Designing a minibinder against a Paracoccaceae response regulator

Our target was a response regulator from Paracoccaceae, or possibly just one domain of it. Proteins of this family typically relay signals in bacterial two-component systems. The site was a largely helical surface together with the loops beside it, and the binder was a helical miniprotein of 78 residues.

The target sequence was: MKILVVEDNAIIGYDLVAMLEDWGYVAKGPLPSNEEALAEIAAFVPDAVILDIQLKGGVLSDPVADDLTRRGIPFLCLTGFDSDLYDQMPAFADVPHLEKPMGNEALRNAIQALLGSRCTCTAA

The starting binder was: SNDLKVFAEFLETPEMKEAFKKHEKKSKEIVKLAKKGKEENAKEIHKRYRKLLKKNKLPPSEFYIGYMEFLKEVEKNQ

Modelled complex:
């Protein structure tokens, strides 16, 4: 399973990639801008995306969310402290959200649910 | 970048100093590199940080949460 990370804080982004790799995913990123994310989605063709709603300079990632929706690629939104501020926007509605800071189990479970939760099948 | 300088502050907290006390020299090298604030160093900083967590058998995901909580407190004071 291939996962793309869109995040403008490089330390957070590299940690997310490292955790995904520890869990057995093929991960790429962090990609800090809409432009870089859109290019990489086309090239990498991820199975899912971890998408920070707010990027550097208060720029929102709705162009990436819209592209993922058009492509049928599932994505998980990461939100700041004002989680309800942006989750009603059409681009981010009807997709899973995790509020930062989140635990590793919350993140892992959200990714498994996003991908159809094959973890429960293997554990059984 | 400001994010890297804030990461240096996180590593200098009493909790992080205690976590890395067996490798204090390596921890201080990471802090020095992060204080420069140069985005091109971010991957190397993270690589060294994660290696240090593994050497101390510390769970990386829990320390990821610690950094995010530290960022939250820094933002409240701005």
């Amino acid at each position: 399973m291939k996962i793309l990370v869109v995040e403008d804080n490089a330390i957070i982004g590299y940690d997310l990639v490292a955790m995904l790799e520890d869990w057995g995913y093929v991960a790429k990123g962090p990609l800090p801008s809409n432009e870089e994310a859109l290019a990489e989605i086309a090239a990498f063709v991820p199975d899912a995306v971890i998408l920070d709603i707010q990027l550097k300079g208060g720029v929102l990632s709705d162009p990436v969310a819209d592209d993922l929706t058009r492509r049928g690629i599932p994505f998980l939104c990461l939100t700041g402290f004002d989680s309800d501020l942006y989750d009603q926007m059409p681009a981010f509605a009807d997709v899973p959200h995790l509020e930062k800071p989140m635990g590793n189990e919350a993140l892992r479970n959200a990714i498994q649910a996003l991908l159809g939760s094959r973890c429960t099948c293997t554990a059984a | 970048s400001n994010d890297l300088k804030v990461f240096a502050e996180f590593l200098e907290t009493p909790e992080m100093k205690e976590a890395f006390k067996k490798h204090e020299k390596k921890s201080k090298e990471i802090v020095k590199l992060a204080k420069k604030g140069k985005e091109e160093n971010a991957k190397e900083i993270h690589k060294r940080y994660r290696k240090l967590l593994k050497k101390n058998k510390l769970p990386p995901s829990e320390f990821y949460i610690g950094y995010m909580e530290f960022l939250k407190e820094v933002e409240k004071n701005q």

On the target, I11, I12 and Y14 offered a hydrophobic patch, bordered by polar N9 and acidic D8, D15 and D22. A second stretch ran from E99 to N104, with F81 nearby. The binder met the patch with L4 and F7 from helix 1 and with A42, K43 and H46 from helix 4, while its R50 paired with target D15 and D22. Binder helix 5 spanned both parts of the site.

A script chose the swaps, and each mutant was built on, and compared with, the best design so far, which I'll call the incumbent. Every structure and effect on binding here was a prediction model's guess, presumably a reasonable one, and none was measured.

Mutant 1. When L4Q was made, binding to the target was predicted to be poorer. In binder helix 1, leucine had rested against target I11, whereas glutamine only grazed it. The likely cost was trading a hydrophobic contact for a polar amide that had little to offer an isoleucine. The starting design remained the incumbent.

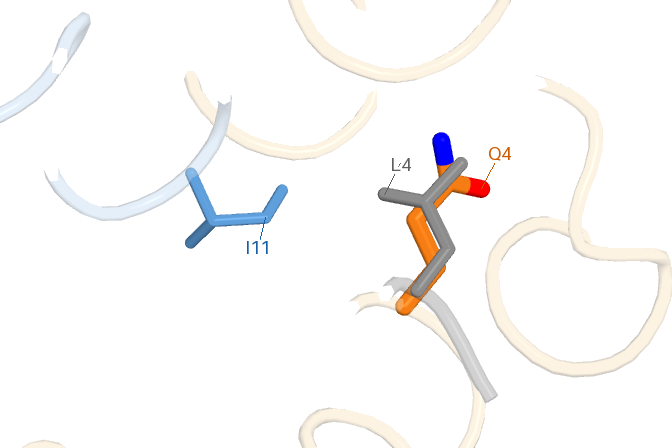
Binder swap L4Q beside target I11, with the old side chain in gray, the new one in orange and the target in blue. In every panel, a dashed line is a polar contact in that particular model; a bond that most other predictions lack is treated as absent in the text.

Mutant 2. Given K43F, the binder was expected to bind the target far worse. The helix 4 lysine had lain against target Y14, and with phenylalanine there the binder could no longer be placed reliably. You might have expected two aromatic rings to get along. But lysine offers a flexible hydrocarbon stem with a water-friendly tip, and perhaps that suited this spot better than a rigid, oily ring. The swap was dropped.

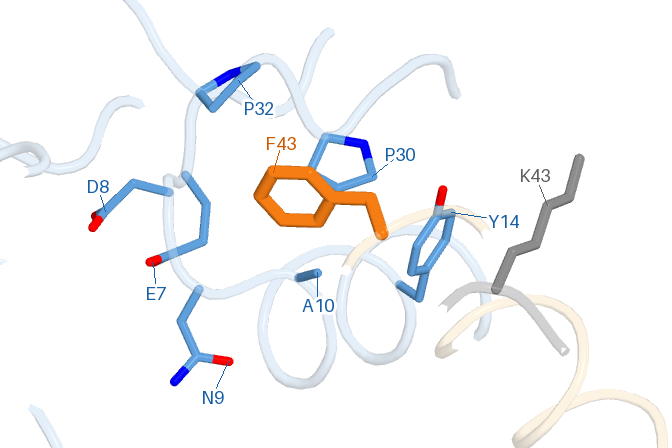
Binder swap K43F, overlaid on the earlier design's pose, with target Y14 and surrounding residues including N9, A10 and P32.

Mutant 3. With A19I in place, predicted binding stayed about level. This position in binder helix 2 made no lasting contact with the target as either alanine or isoleucine, so the extra hydrophobic bulk presumably had nothing to grip there. The incumbent kept its alanine.

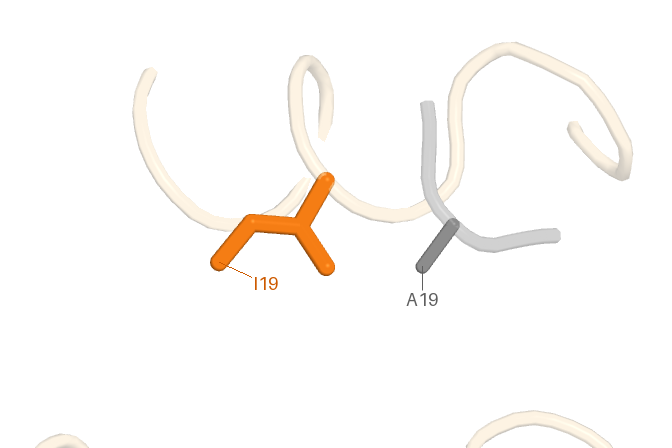
Binder swap A19I, with no target residue near enough to be drawn.

Mutant 4. When I45Y and S61Q were made together, the computed binding was much poorer. Binder I45, in helix 4, had just brushed target I11, and S61, in helix 5, had sat against target N104. Both swaps added bulk, so crowding was one possibility. However, the mutant gave no trustworthy complex to inspect, and neither swap could be blamed alone. Both were discarded.

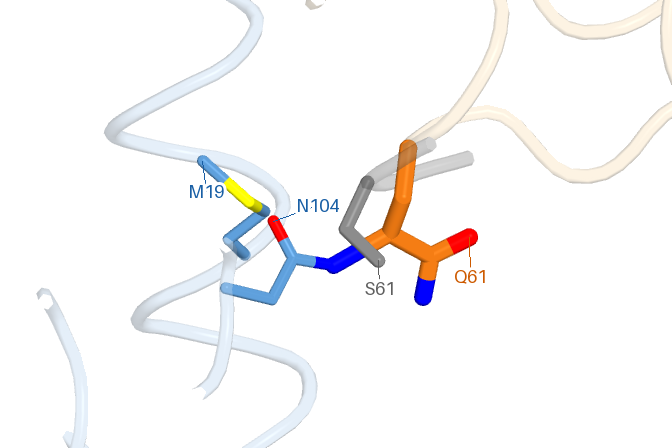
Binder swap S61Q near target M19 and N104.

Mutant 5. Given L4I, the binder was expected to bind about as well as before. Isoleucine leaned on target I11 just as leucine had. Set beside the glutamine result, this suggested that hydrophobic character mattered more at this helix 1 position than where the side chain branched. The incumbent stood, still carrying leucine.

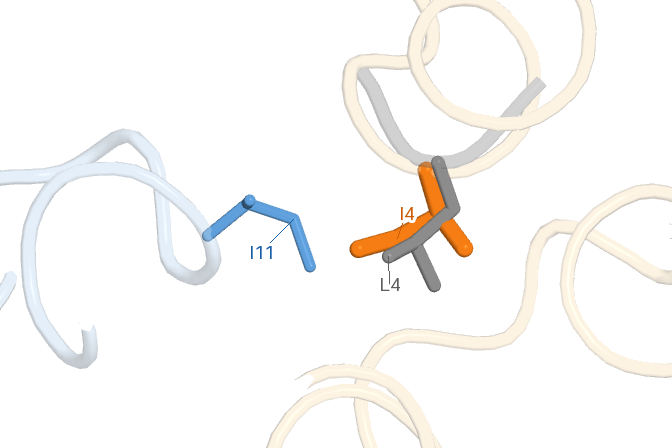
Binder swap L4I next to target I11.

Mutant 6. With K43L in place, predicted binding fell steeply. Where lysine had met target Y14, there was now no dependable arrangement of the two proteins. Leucine is smaller than phenylalanine and not aromatic, so a ring could hardly be the whole problem at this position. What the two swaps shared was the loss of a long side chain with a charged end. Lysine stayed.

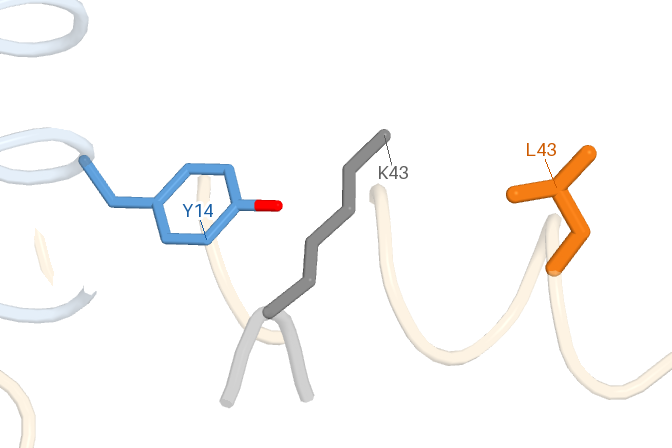
Binder swap K43L, overlaid on the earlier design's pose, beside target Y14.

Mutant 7. When S61E was made, binding to the target was predicted to be better. In binder helix 5, glutamate lay against target N104, as serine had. Elsewhere, binder R50 lost its salt bridge to target D15, and binder Y64 came away from target I12. A longer side chain that accepts hydrogen bonds may have suited the polar surroundings of the asparagine, but the contacts did not really explain the gain. This mutant became the incumbent, carrying E61 forward.

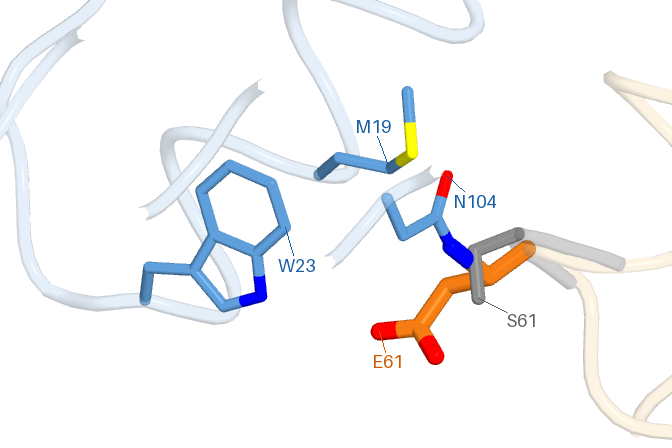
Binder swap S61E among target M19, W23 and N104.

Mutant 8. Given K43V, the binder was expected to bind far worse than the new incumbent. Lysine had still been resting on target Y14, and with valine no convincing complex emerged. Valine is short, branches close to the backbone and is a mediocre helix former. Large, medium and small hydrophobic residues had now all fared badly here, which pointed to a need for reach combined with a polar tip. The swap was not kept.

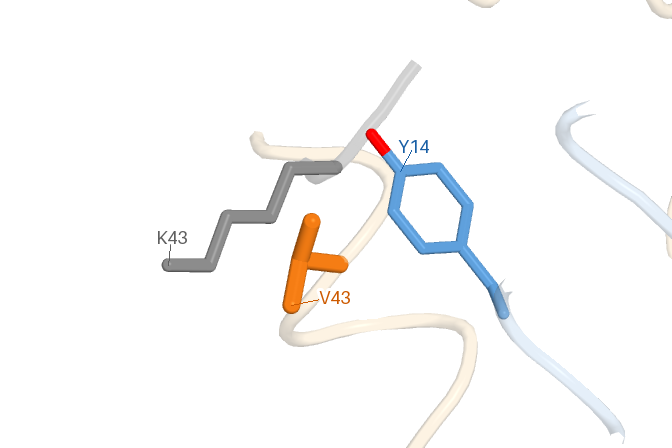
Binder swap K43V next to target Y14.

Mutant 9. With A42D, Y64H and I65V in place, modelled binding fell sharply. In the incumbent, A42 of helix 4 had lightly touched target A10, I11 and Y14. In helix 5, Y64 had covered target D15 and M19, and I65 had met target G103. The mutant's position on the target was uncertain. A new charge beside the hydrophobic patch could have hurt, as could smaller side chains on helix 5, but those effects could not be separated. The incumbent was unchanged.

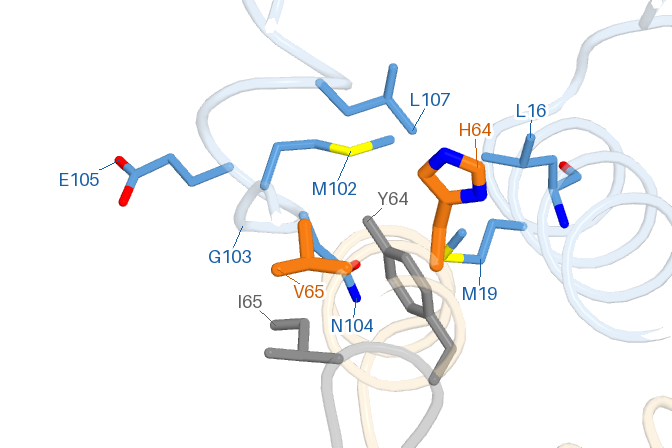
Binder swaps Y64H and I65V, overlaid on the earlier design's pose, with target residues including M19, M102, G103 and N104.

Mutant 10. When F7V, Y49K and I65T were made, binding was computed to be far poorer. Binder F7 had pressed on target I11 and binder I65 on target G103, while Y49, in helix 4, had no consistent partner on the target. No reliable binding mode remained. Each swap removed hydrophobic surface, which might have weakened either the interface or the binder's own core. None was carried forward.

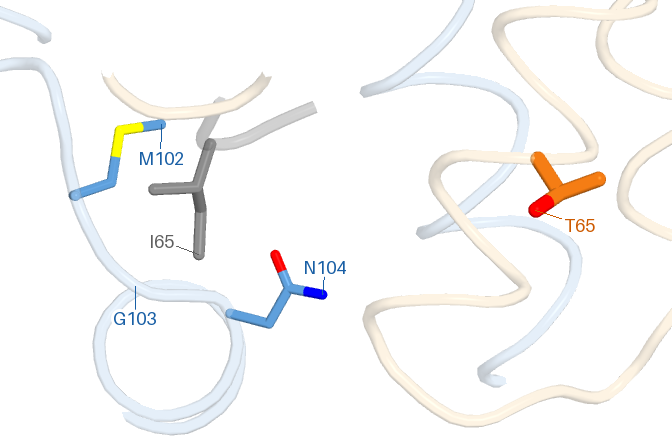
Binder swap I65T, overlaid on the earlier design's pose, near target M102, G103 and N104.

Mutant 11. Given K43D and Y67H, the binder was expected to bind much worse. Besides the contact of binder K43 with target Y14, the incumbent had Y67, in helix 5, hydrogen-bonded to target N9 and lying across I11 and I12. The mutant could not be positioned with any assurance. Aspartate may have been too short, or histidine too polar for the isoleucines, or both. The pair was set aside.

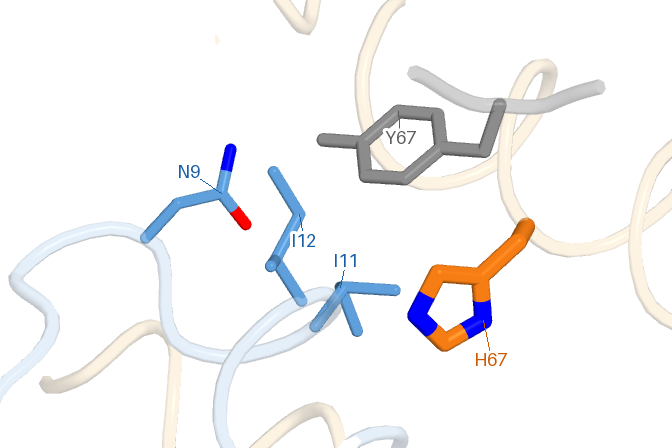
Binder swap Y67H, overlaid on the earlier design's pose, with target N9, I11 and I12.

Mutant 12. With D3P in place, predicted binding fell a long way. Binder D3 had touched target N9 and sat near the like charge of target D8, so removing the acid might have looked attractive. Yet no credible complex was found. Proline lacks a backbone amide hydrogen and restricts the chain, so it may have disturbed the start of helix 1, where aspartate is often stabilizing. D3 was retained.

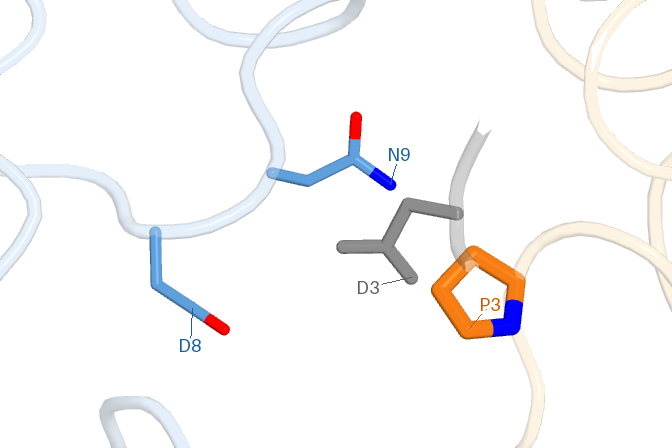
Binder swap D3P, overlaid on the earlier design's pose, beside target D8 and N9.

Mutant 13. When K32R and L71V were made, binding was predicted to improve. Binder position 32, in helix 3, had no persistent target contact before or after. In helix 5, L71 had rested on target I12, whereas the smaller valine merely skimmed target N9. Meanwhile, binder H46 picked up a contact with target I11. The helices may have settled differently, but the contacts gave no clear explanation, and neither swap could claim the credit. Both joined E61 in the new incumbent.

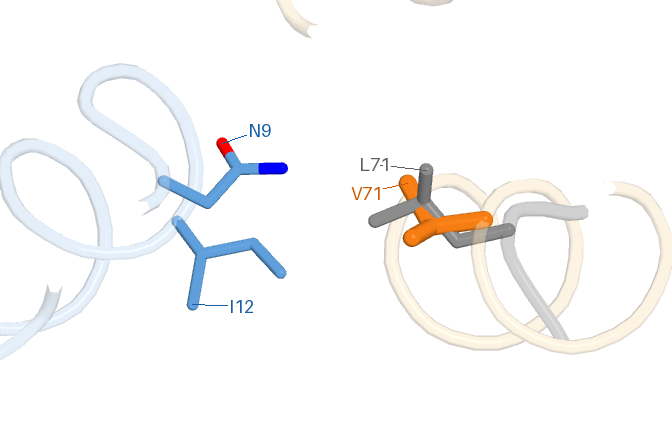
Binder swap L71V near target N9 and I12.

Mutant 14. Given F7L and Y64F, the binder was expected to bind far worse. Binder F7 had lain on target I11, and binder Y64 on target D15 and M19. Both swaps were conservative on paper, one trading a ring for a branched chain and the other removing a hydroxyl, yet the model could not settle on a complex. This was the second large loss involving F7, hinting that its ring mattered, although it had company both times. The incumbent held.

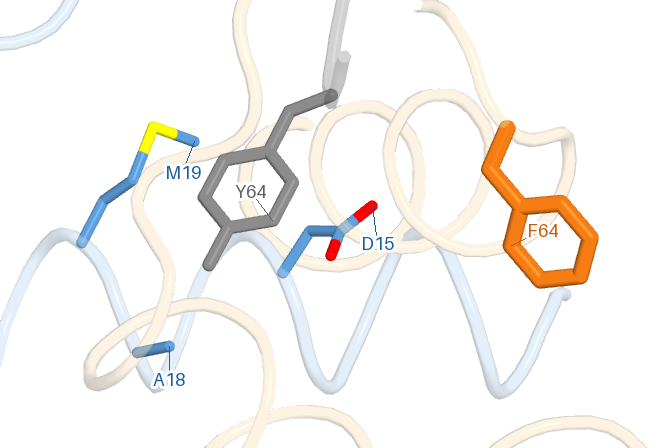
Binder swap Y64F, overlaid on the earlier design's pose, with target D15, A18 and M19.

Mutant 15. With Y49F and E69R in place, computed binding stayed roughly level. Binder position 49 still had no steady hold on the target. In helix 5, arginine lay against target P101 as glutamate had, suggesting that this contact used the side chain's stem more than its charge. Binder I45 and I65 gained contacts with target I11 and P101, respectively, and binder E61 hydrogen-bonded to the backbone of target N104. Against that, binder H46 lost its contact with target I11 and a hydrogen bond to D15, and binder Y64 left target M19. These shifts may have cancelled out, and neither swap was kept.

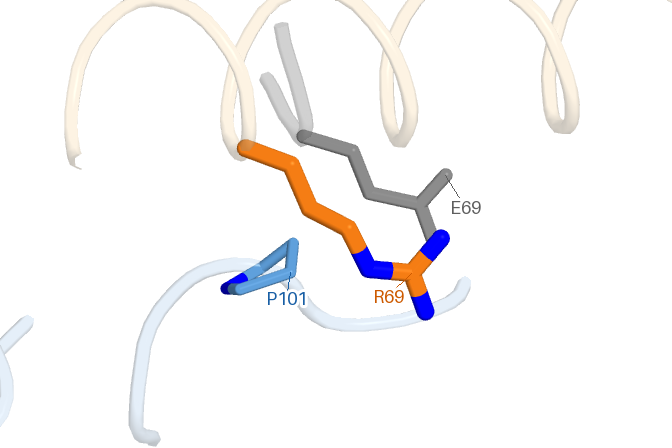
Binder swap E69R beside target P101.

Mutant 16. When K43E, Y64M and Y67F were made, binding was predicted to be better. Binder E43 kept the contact with target Y14 despite the reversed charge, consistent with a long, polar-tipped side chain being what counted. Binder M64 lay on target I12 and D15, where tyrosine had met D15 and M19. Binder F67 gave up the hydrogen bond to target N9 but still covered N9, I11 and I12. Elsewhere, binder A42 and I45 closed onto target Y14 and I11, respectively, and binder R50 regained its salt bridge to target D15, while binder H46 left target I11. A closer fit around the hydrophobic patch was a plausible reason, though no single swap was isolated. All three entered the incumbent.

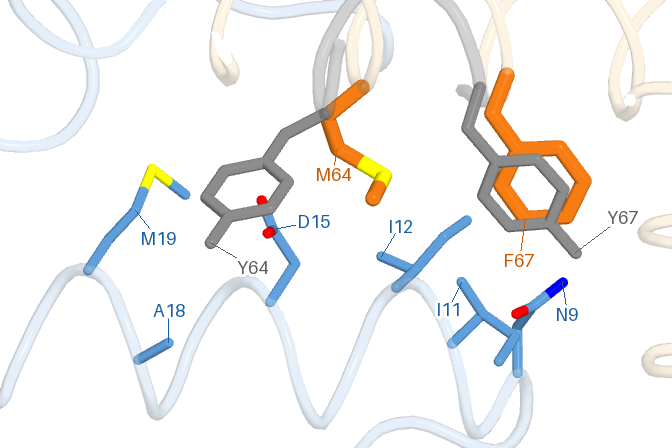
Binder swaps Y67F and Y64M with target N9, I11, I12, D15, A18 and M19.

That last mutant was the best design overall. It carried K32R, K43E, S61E, Y64M, Y67F and L71V, and it was predicted to bind far better than the starting design, with a confidently modelled interface.

Its sequence was: SNDLKVFAEFLETPEMKEAFKKHEKKSKEIVRLAKKGKEENAEEIHKRYRKLLKKNKLPPEEFMIGFMEFVKEVEKNQ

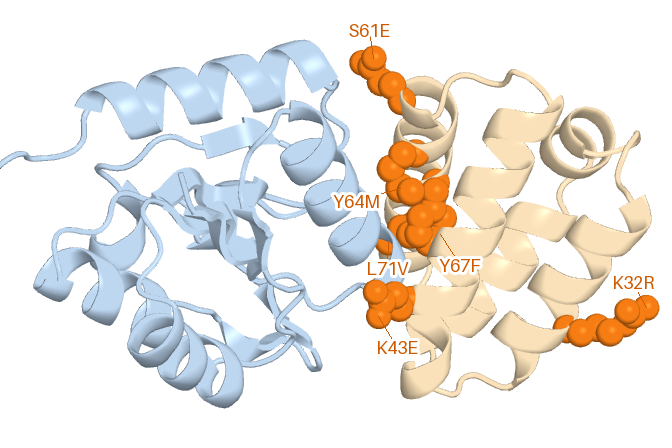
The whole final complex, with the target in pale blue, the binder in pale orange and the side chains that differ from the start as orange spheres.

So what did this target want from a binder? The predictions favored hydrophobic cover for target I11 and I12, supplied by binder L4, F7, I45, M64, F67 and M68. Leucine or isoleucine served at binder position 4, and the ring at 67 could do without its hydroxyl, at least in the final combination. Beside target Y14, the predictions favored a long, charged side chain at binder position 43, either lysine or glutamate, with a small A42 next door.

Around that center, binder H46 hydrogen-bonded to target D15, and binder R50 paired with D15 and D22, though neither binder residue was ever swapped. Along the second stretch, glutamate was favored at binder position 61, by target G103 and N104. Binder I65 and M68 covered target P101 and M102, and a long side chain of either charge at binder position 69 met P101. Binder K72 and K76 rested on target F81, with K72 also pairing with target E99.

The predictions argued most directly against hydrophobic residues at binder position 43, proline at 3 and glutamine at 4. More tentatively, since these swaps came only in groups, they discouraged shrinking binder F7 or I65 and putting histidine at 64 or 67.